# Reshaping a minibinder against a MarR family regulator

Our starting design is a 67-residue minibinder that lays two helices against its target, a MarR family transcriptional regulator.

Here is the target: MERAEDHVDHVLRQWRAERPDIDPSPMGVIGRISRAAQTLSKRNRAVFARHQLQPWEFDILATLRRSGPPYRMTAGGLSGASMVTSGAITNRIDHLVIRGLVTRETDPDNRRSVLITLTDAGRDLIDQAVTDHVNGEARSLAALSPTEQDQLAALLRKLLLSHGDAPAGAQAGAQAGAQAGAASSRR

And here is the starting design: SIEEVKRAMEVASENWIATQKVLKDILDEAGEGTPEGDLIDDIMVYVSDKHDERLDILDKLLERLRQ

Predicted structure:
């Protein structure tokens, strides 16, 4: 355990040998963040695939699910809340409508705005997928004690905040029917 | 036509879902977390990635036809 090395330990040793004039220790942190994200993303994609979900489908359905009843957001709201670019979001929503996982309708108060609502089938699918996703993440973290998980989360939060990572500036819940998140994050 | 491309997207999605369901059945029989199960997970991710690429191409075709 204490003497086991990961790939980043190997890379750091190589750099210390080849460039003893520099301190590569920042690579120890950044390299591990990058490798952990890549490894865990692959495991998450396997879980999504088991539920016949692309990662972007999971993201959109989860965003709608988290918004609370009636699980409805504008297409602009979803674009801001998801990792998918705004230009692609309309076509992506069309895929979800074809699958019967969401409905799309023109906003009666704004003909240029589209309301996206989770169907019962979409809610059932995302609820099952989220359960497996959370359980899979818990298993992925099993090498860390609960205290170590809390410490890692706190350190990563501190790092993210130093780079301006903030939730969407969402007083949008005060707007009638609008969900916090997507449009506000663009401001 | 736009309707023909939308039908192609519909067929592609139906085929992808059917493929993933078969792979899921094989995964359930092989057992999650086994070496065989891990390979099936890799195949399911590969199939998902290829489906997404196909949809991206069809999305681009739709955008051109709408212009």
């Amino acid at each position: 355990m204490e003497r086991a090395e990961d790939h980043v330990d190997h890379v750091l040793r190589q750099w210390r040998a080849e460039r003893p004039d520099i301190d590569p220790s920042p690579m120890g942190v950044i390299g591990r963040i990058s490798r952990a994200a890549q490894t865990l993303s692959k495991r998450n994609r396997a879980v999504f695939a088991r539920h016949q979900l692309q990662p972007w489908e999971f993201d959109i359905l989860a965003t709608l699910r988290r918004s609370g009843p009636p699980y409805r957001m504008t297409a602009g709201g979803l674009s801001g809340a998801s990792m998918v670019t705004s230009g692609a979001i309309t076509n992506r929503i069309d895929h979800l409508v074809i699958r019967g996982l969401v409905t799309r309708e023109t906003d009666p108060d704004n003909r240029r705005s589209v309301l996206i609502t989770l169907t019962d089938a979409g809610r059932d699918l995302i609820d099952q997928a989220v359960t497996d996703h959370v359980n899979g993440e818990a298993r992925s973290l099993a090498a860390l004690s609960p205290t170590e998980q809390d410490q890692l989360a706190a350190l990563l939060r501190k790092l993210l905040l130093s780079h301006g990572d903030a939730p969407a500036g969402a007083q949008a819940g005060a707007q009638a029917g609008a969900q916090a998140g997507a449009a506000s994050s663009r401001r | 036509s736009i309707e023909e491309v939308k039908r192609a997207m519909e067929v592609a999605s139906e085929n992808w879902i059917a493929t993933q369901k078969v792979l899921k059945d094989i995964l359930d029989e092989a057992g999650e977390g086994t070496p065989e199960g891990d390979l099936i997970d890799d195949i399911m991710v590969y199939v998902s990635d290829k489906h997404d690429e196909r949809l991206d191409i069809l999305d681009k075709l739709l955008e051109r036809l709408r212009q």

The binder's first helix rests W16 against the target's loop at Q52, L53 and Q54. Its second helix runs from the target's R45 and R50, past W56, to N91, R92 and H95, pairing acidic side chains with the arginines along the way.

Every structure here is computed, and so is every verdict on whether a mutation strengthens binding, weakens it or leaves it alone; nothing is measured. Each variant is built on the best design so far, which we call the baseline, and compared with it.

## 1. Positions 16 and 56

We begin with W to Y at position 16 and D to E at position 56, and the predicted effect is negative. In the baseline, the binder's W16 lies against the target's loop, and its D56 forms a salt bridge with the target's R92. The variant cannot be placed reliably on the target, and we cannot tell which mutation is responsible.

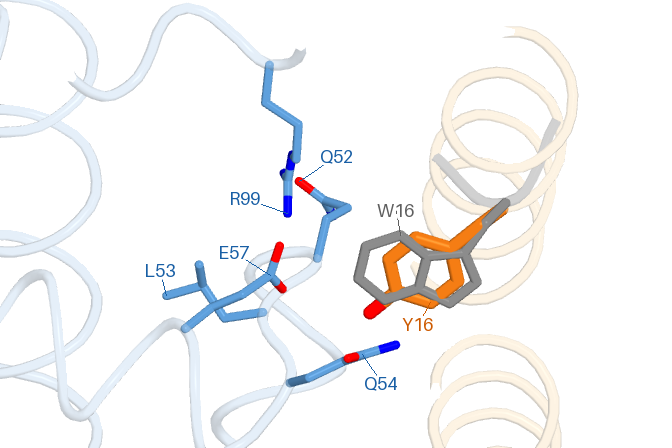
W to Y at position 16 beside the target's Q52, L53 and Q54, with the old side chain gray, the new one orange and target residues blue. Throughout, dashed lines are the polar contacts of just the one model drawn; some don't hold up in repeat predictions, and the text doesn't count them.

## 2. Position 55

L to H at position 55 also has a negative predicted effect. The leucine, on the second helix, leans on the target's H95; with histidine, no dependable binding arrangement emerges. Perhaps a polar ring is a poor substitute for that nonpolar surface.

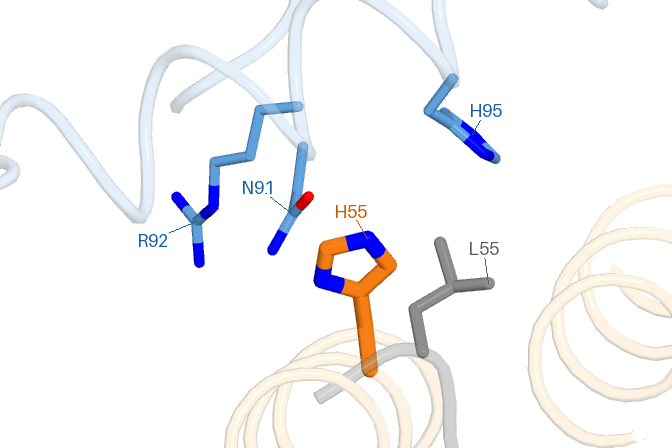
L to H at position 55, near the target's N91, R92 and H95.

## 3. Positions 32 and 59

Now take E to R at position 32 with D to R at position 59: the prediction is negative. The binder's loop residue E32 pairs with the target's R50, while D59 touches the target's N91 and hydrogen-bonds to H95. The variant has no trustworthy placement. Repulsion from an arginine-rich surface is plausible, though neither mutation is isolated.

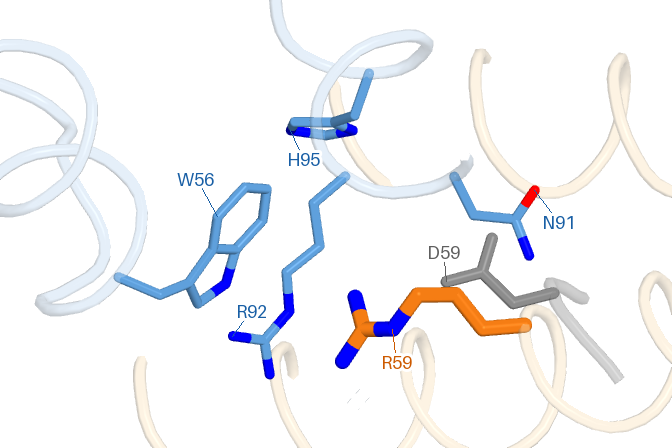
D to R at position 59, among the target's W56, N91, R92 and H95.

## 4. Position 48

With S to H at position 48, the predicted effect is negative. This small serine on the second helix makes a backbone hydrogen bond with the target's Q54. Histidine leaves the docking uncertain, possibly because its ring does not fit beside the target's loop.

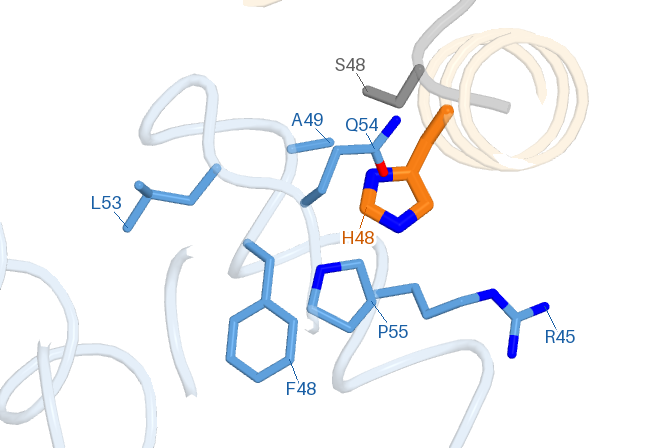
S to H at position 48, near the target's A49, L53 and Q54.

## 5. Positions 48 and 52

S to N at position 48 comes with D to Q at position 52, and the predicted effect is positive. Both enter the baseline.

The binder's N48 keeps the backbone bond with the target's Q54, meets A49 and adds a hydrogen bond to the backbone of L53. The binder's Q52 still hydrogen-bonds to the target's W56 but, being neutral, gives up the salt bridge to R92. Elsewhere, the binder's D56 also loses R92, its D59 leaves the target's N91, and its W16 reaches the target's R99. An amide is well suited to gripping exposed loop backbone, which may outweigh the losses, but the credit belongs to the pair.

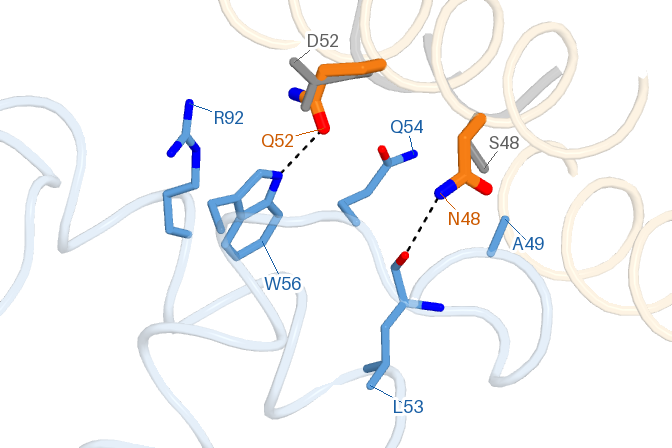
S to N at position 48 and D to Q at position 52, with the target's A49, L53, Q54, W56 and R92.

## 6. Position 15

For N to K at position 15, the prediction comes out positive, and we keep the lysine. Neither side chain makes lasting contact with the target from this spot on the first helix. Far away, the binder's D59 settles against the target's N91 and its R66 hydrogen-bonds to it. Any benefit seems indirect, and the contacts do not reveal how it arises.

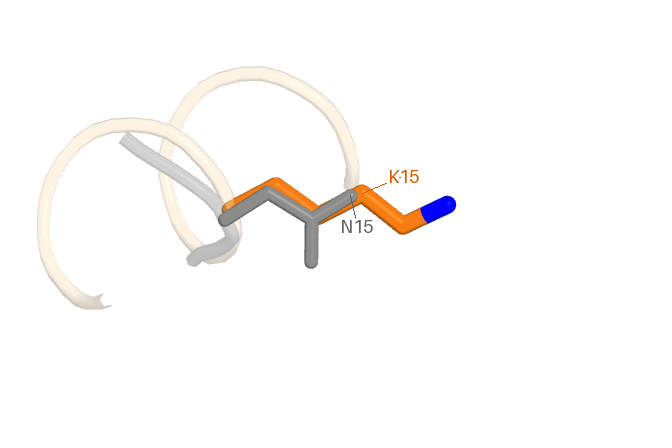
N to K at position 15, with no target residue close enough to be drawn.

## 7. Position 52

Q to F at position 52 has a strongly negative predicted effect. The binder's glutamine fits against the target's Q54 and W56 and hydrogen-bonds to the latter. Phenylalanine yields no credible complex, suggesting that the site needs a polar partner, has little room for a ring, or both.

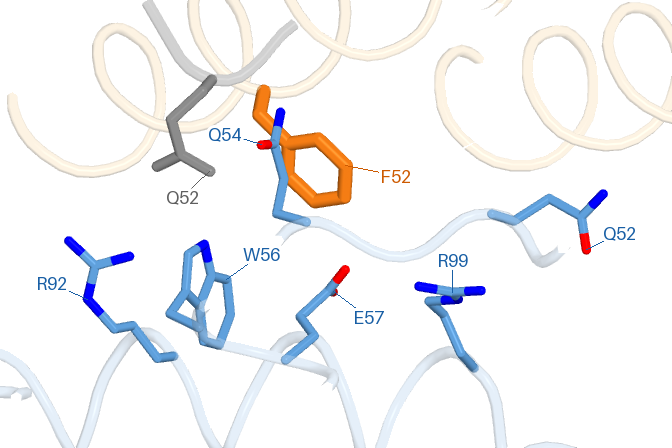
Q to F at binder position 52, near the target's Q54, W56 and R92.

## 8. Positions 16 and 48

Combine W to Y at position 16 with N to H at position 48, and the predicted effect is sharply negative. Both baseline residues hold the target's loop, and with both replaced the binder has no reliable placement. Variant 4 makes histidine the likelier culprit, although this pair cannot prove it.

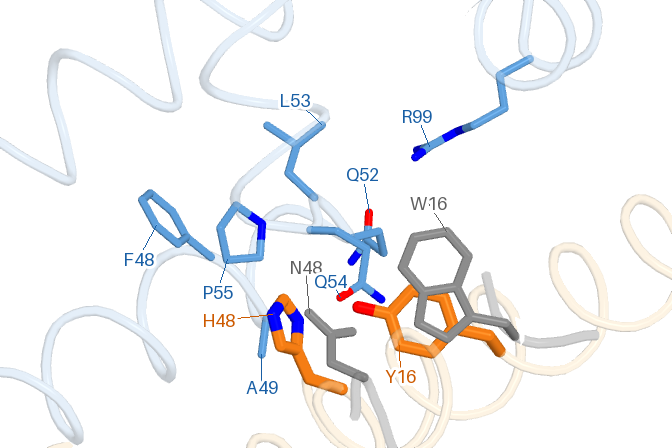
N to H at position 48 and W to Y at position 16, around the target's A49, Q52, L53 and Q54.

## 9. Position 48

N to Y at position 48 brings a large negative predicted effect. Asparagine nestles against the target's A49 and Q54 while bonding to the loop; tyrosine gives no convincing fit. Since serine and asparagine are accommodated and both rings fare badly, space here is probably tight.

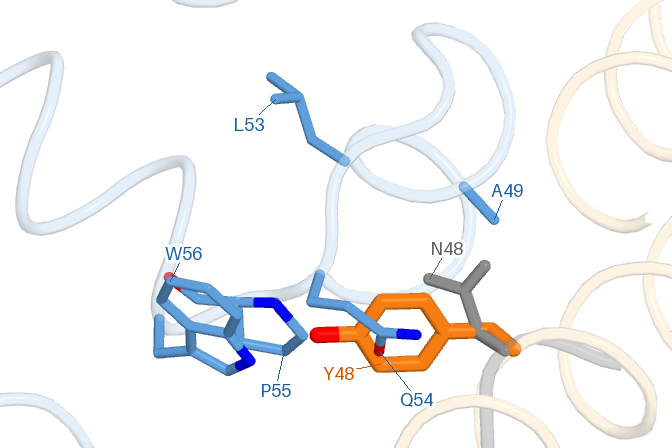
N to Y at position 48, laid onto the earlier design's pose, near the target's A49, L53 and Q54.

## 10. Position 59

Next is D to Y at position 59, whose predicted effect is about neutral, so aspartate stays. Tyrosine rests on the target's N91 as aspartate does, and a distant salt bridge appears between the binder's D42 and the target's K42. The ring seems tolerated, but it finds no new partner.

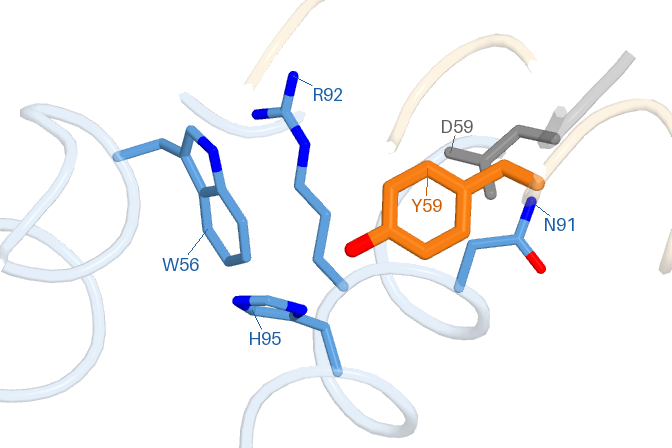
D to Y at position 59, with the target's W56, N91, R92 and H95.

## 11. Position 41

The prediction for D to L at position 41 is negative. On the second helix, aspartate sits against the target's A46 and forms a salt bridge with R50, whereas leucine only grazes A46. The binder's D59 and E63 also let go of the target's N91. The lost charge pairing is the simplest explanation.

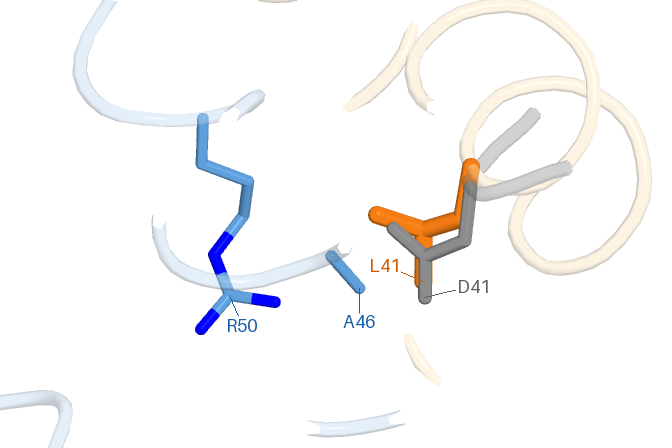
D to L at position 41, beside the target's A46 and R50.

## 12. Positions 52 and 62

Together, Q to Y at position 52 and L to M at position 62 have a strongly negative predicted effect. In the baseline, the binder's Q52 engages the target's Q54 and W56, while its L62 has no persistent partner. The variant cannot be docked with confidence. Given variant 7, we suspect the ring, which a hydroxyl apparently does not rescue.

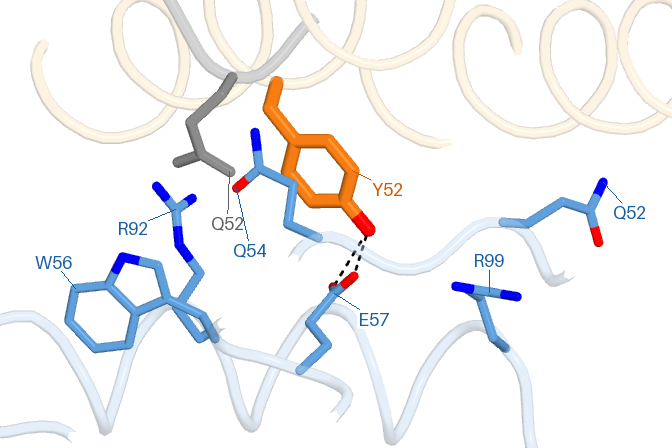
Q to Y at binder position 52, near the target's Q54, W56 and R92.

## 13. Position 24

K to L at position 24 gives a negative prediction. From the first helix, either side chain lies against the target's R50, though the binder's I17 now loses touch with the target's R99. Removing a positive charge beside an arginine might sound helpful, and the local contacts do not explain why it isn't.

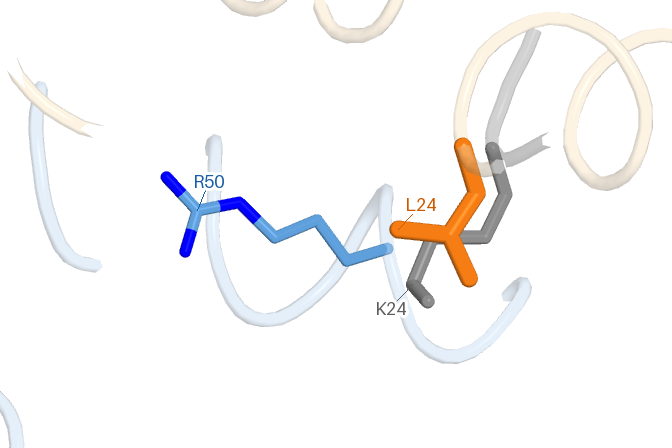
K to L at position 24, beside the target's R50.

## 14. Position 59

With D to F at position 59, the predicted effect is positive, and phenylalanine joins the baseline. Where aspartate touches only the target's N91, the ring settles among W56, N91, R92 and H95, and the residue makes a backbone hydrogen bond with N91. The binder's K6 also meets the target's I98.

Aromatic rings and an arginine's long stem offer good surfaces for a nonpolar ring. Tyrosine does not achieve this fit, perhaps because its hydroxyl is awkward to bury.

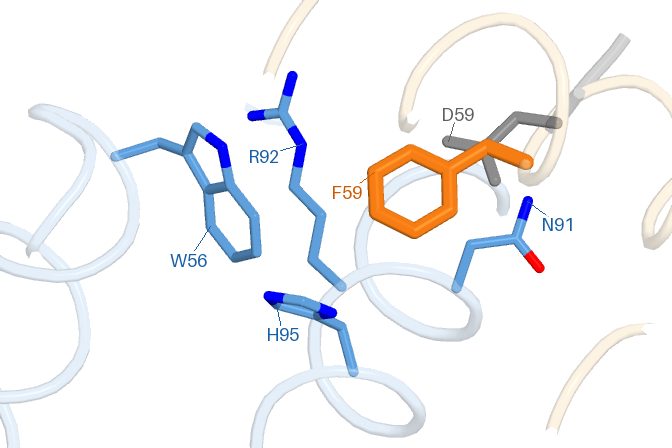
D to F at position 59, among the target's W56, N91, R92 and H95.

## 15. Position 16

On its own, W to Y at position 16 has a positive predicted effect and is carried forward. Tryptophan spreads over the target's Q52, L53, Q54 and R99. Tyrosine keeps that Q52 contact and hydrogen-bonds to the backbone of L53. The binder's Q20 now reaches the target's Q52, while its N48 no longer presses against the target's Q54.

A well-placed hydrogen bond may be worth more here than broad coverage. Variants 1 and 8 contain this same mutation, so their partner mutations, or their different baselines, probably mask its value.

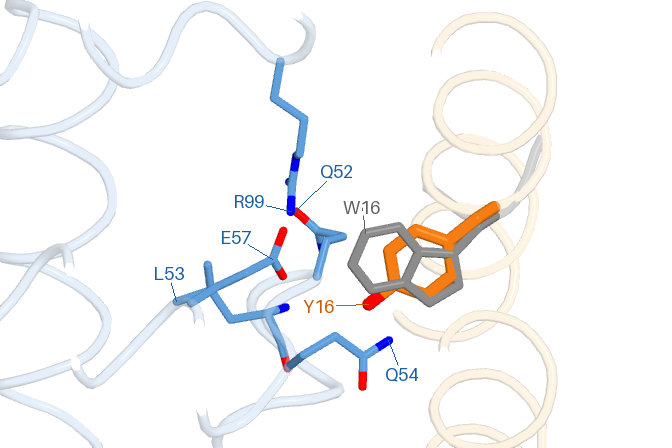
W to Y at position 16, with the target's Q52, L53, Q54 and R99.

## 16. Position 55

We return to L to H at position 55, and the predicted effect is strongly negative. Leucine still rests on the target's H95, and histidine again leaves the complex unresolved. Seeing this on two baselines strengthens the inference that a nonpolar side chain belongs here.

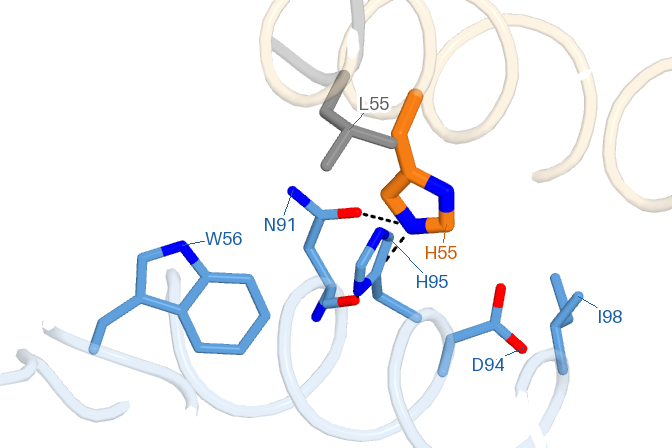
L to H at position 55, near the target's W56, H95 and I98.

## What this target wants

The best design is variant 15, whose predicted binding is far better than the start's and whose interface is modelled with confidence. It carries K15, Y16, N48, Q52 and F59.

Here is its sequence: SIEEVKRAMEVASEKYIATQKVLKDILDEAGEGTPEGDLIDDIMVYVNDKHQERLDILFKLLERLRQ

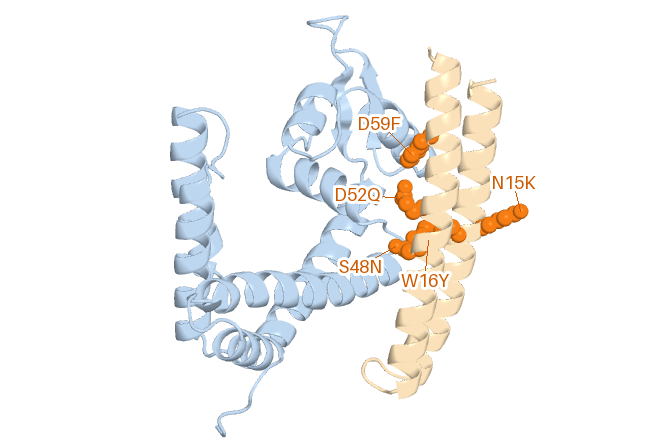
The whole final complex, with the target pale blue, the binder pale orange and the side chains that differ from the start as orange spheres.

Around the target's loop and neighboring W56, the predictions favor hydrogen-bonding side chains: tyrosine at binder position 16, a compact asparagine at 48 and glutamine at 52. By the target's H95, they favor nonpolar ones, leucine at 55 and phenylalanine at 59. Facing the target's R50, they favor keeping aspartate at 41, lysine at 24 and, less certainly, glutamate at 32. Lysine at 15 helps for reasons we cannot see.

They disfavor rings at binder positions 48 and 52, histidine at 55, leucine at 24 or 41, and the pair of arginines at 32 and 59.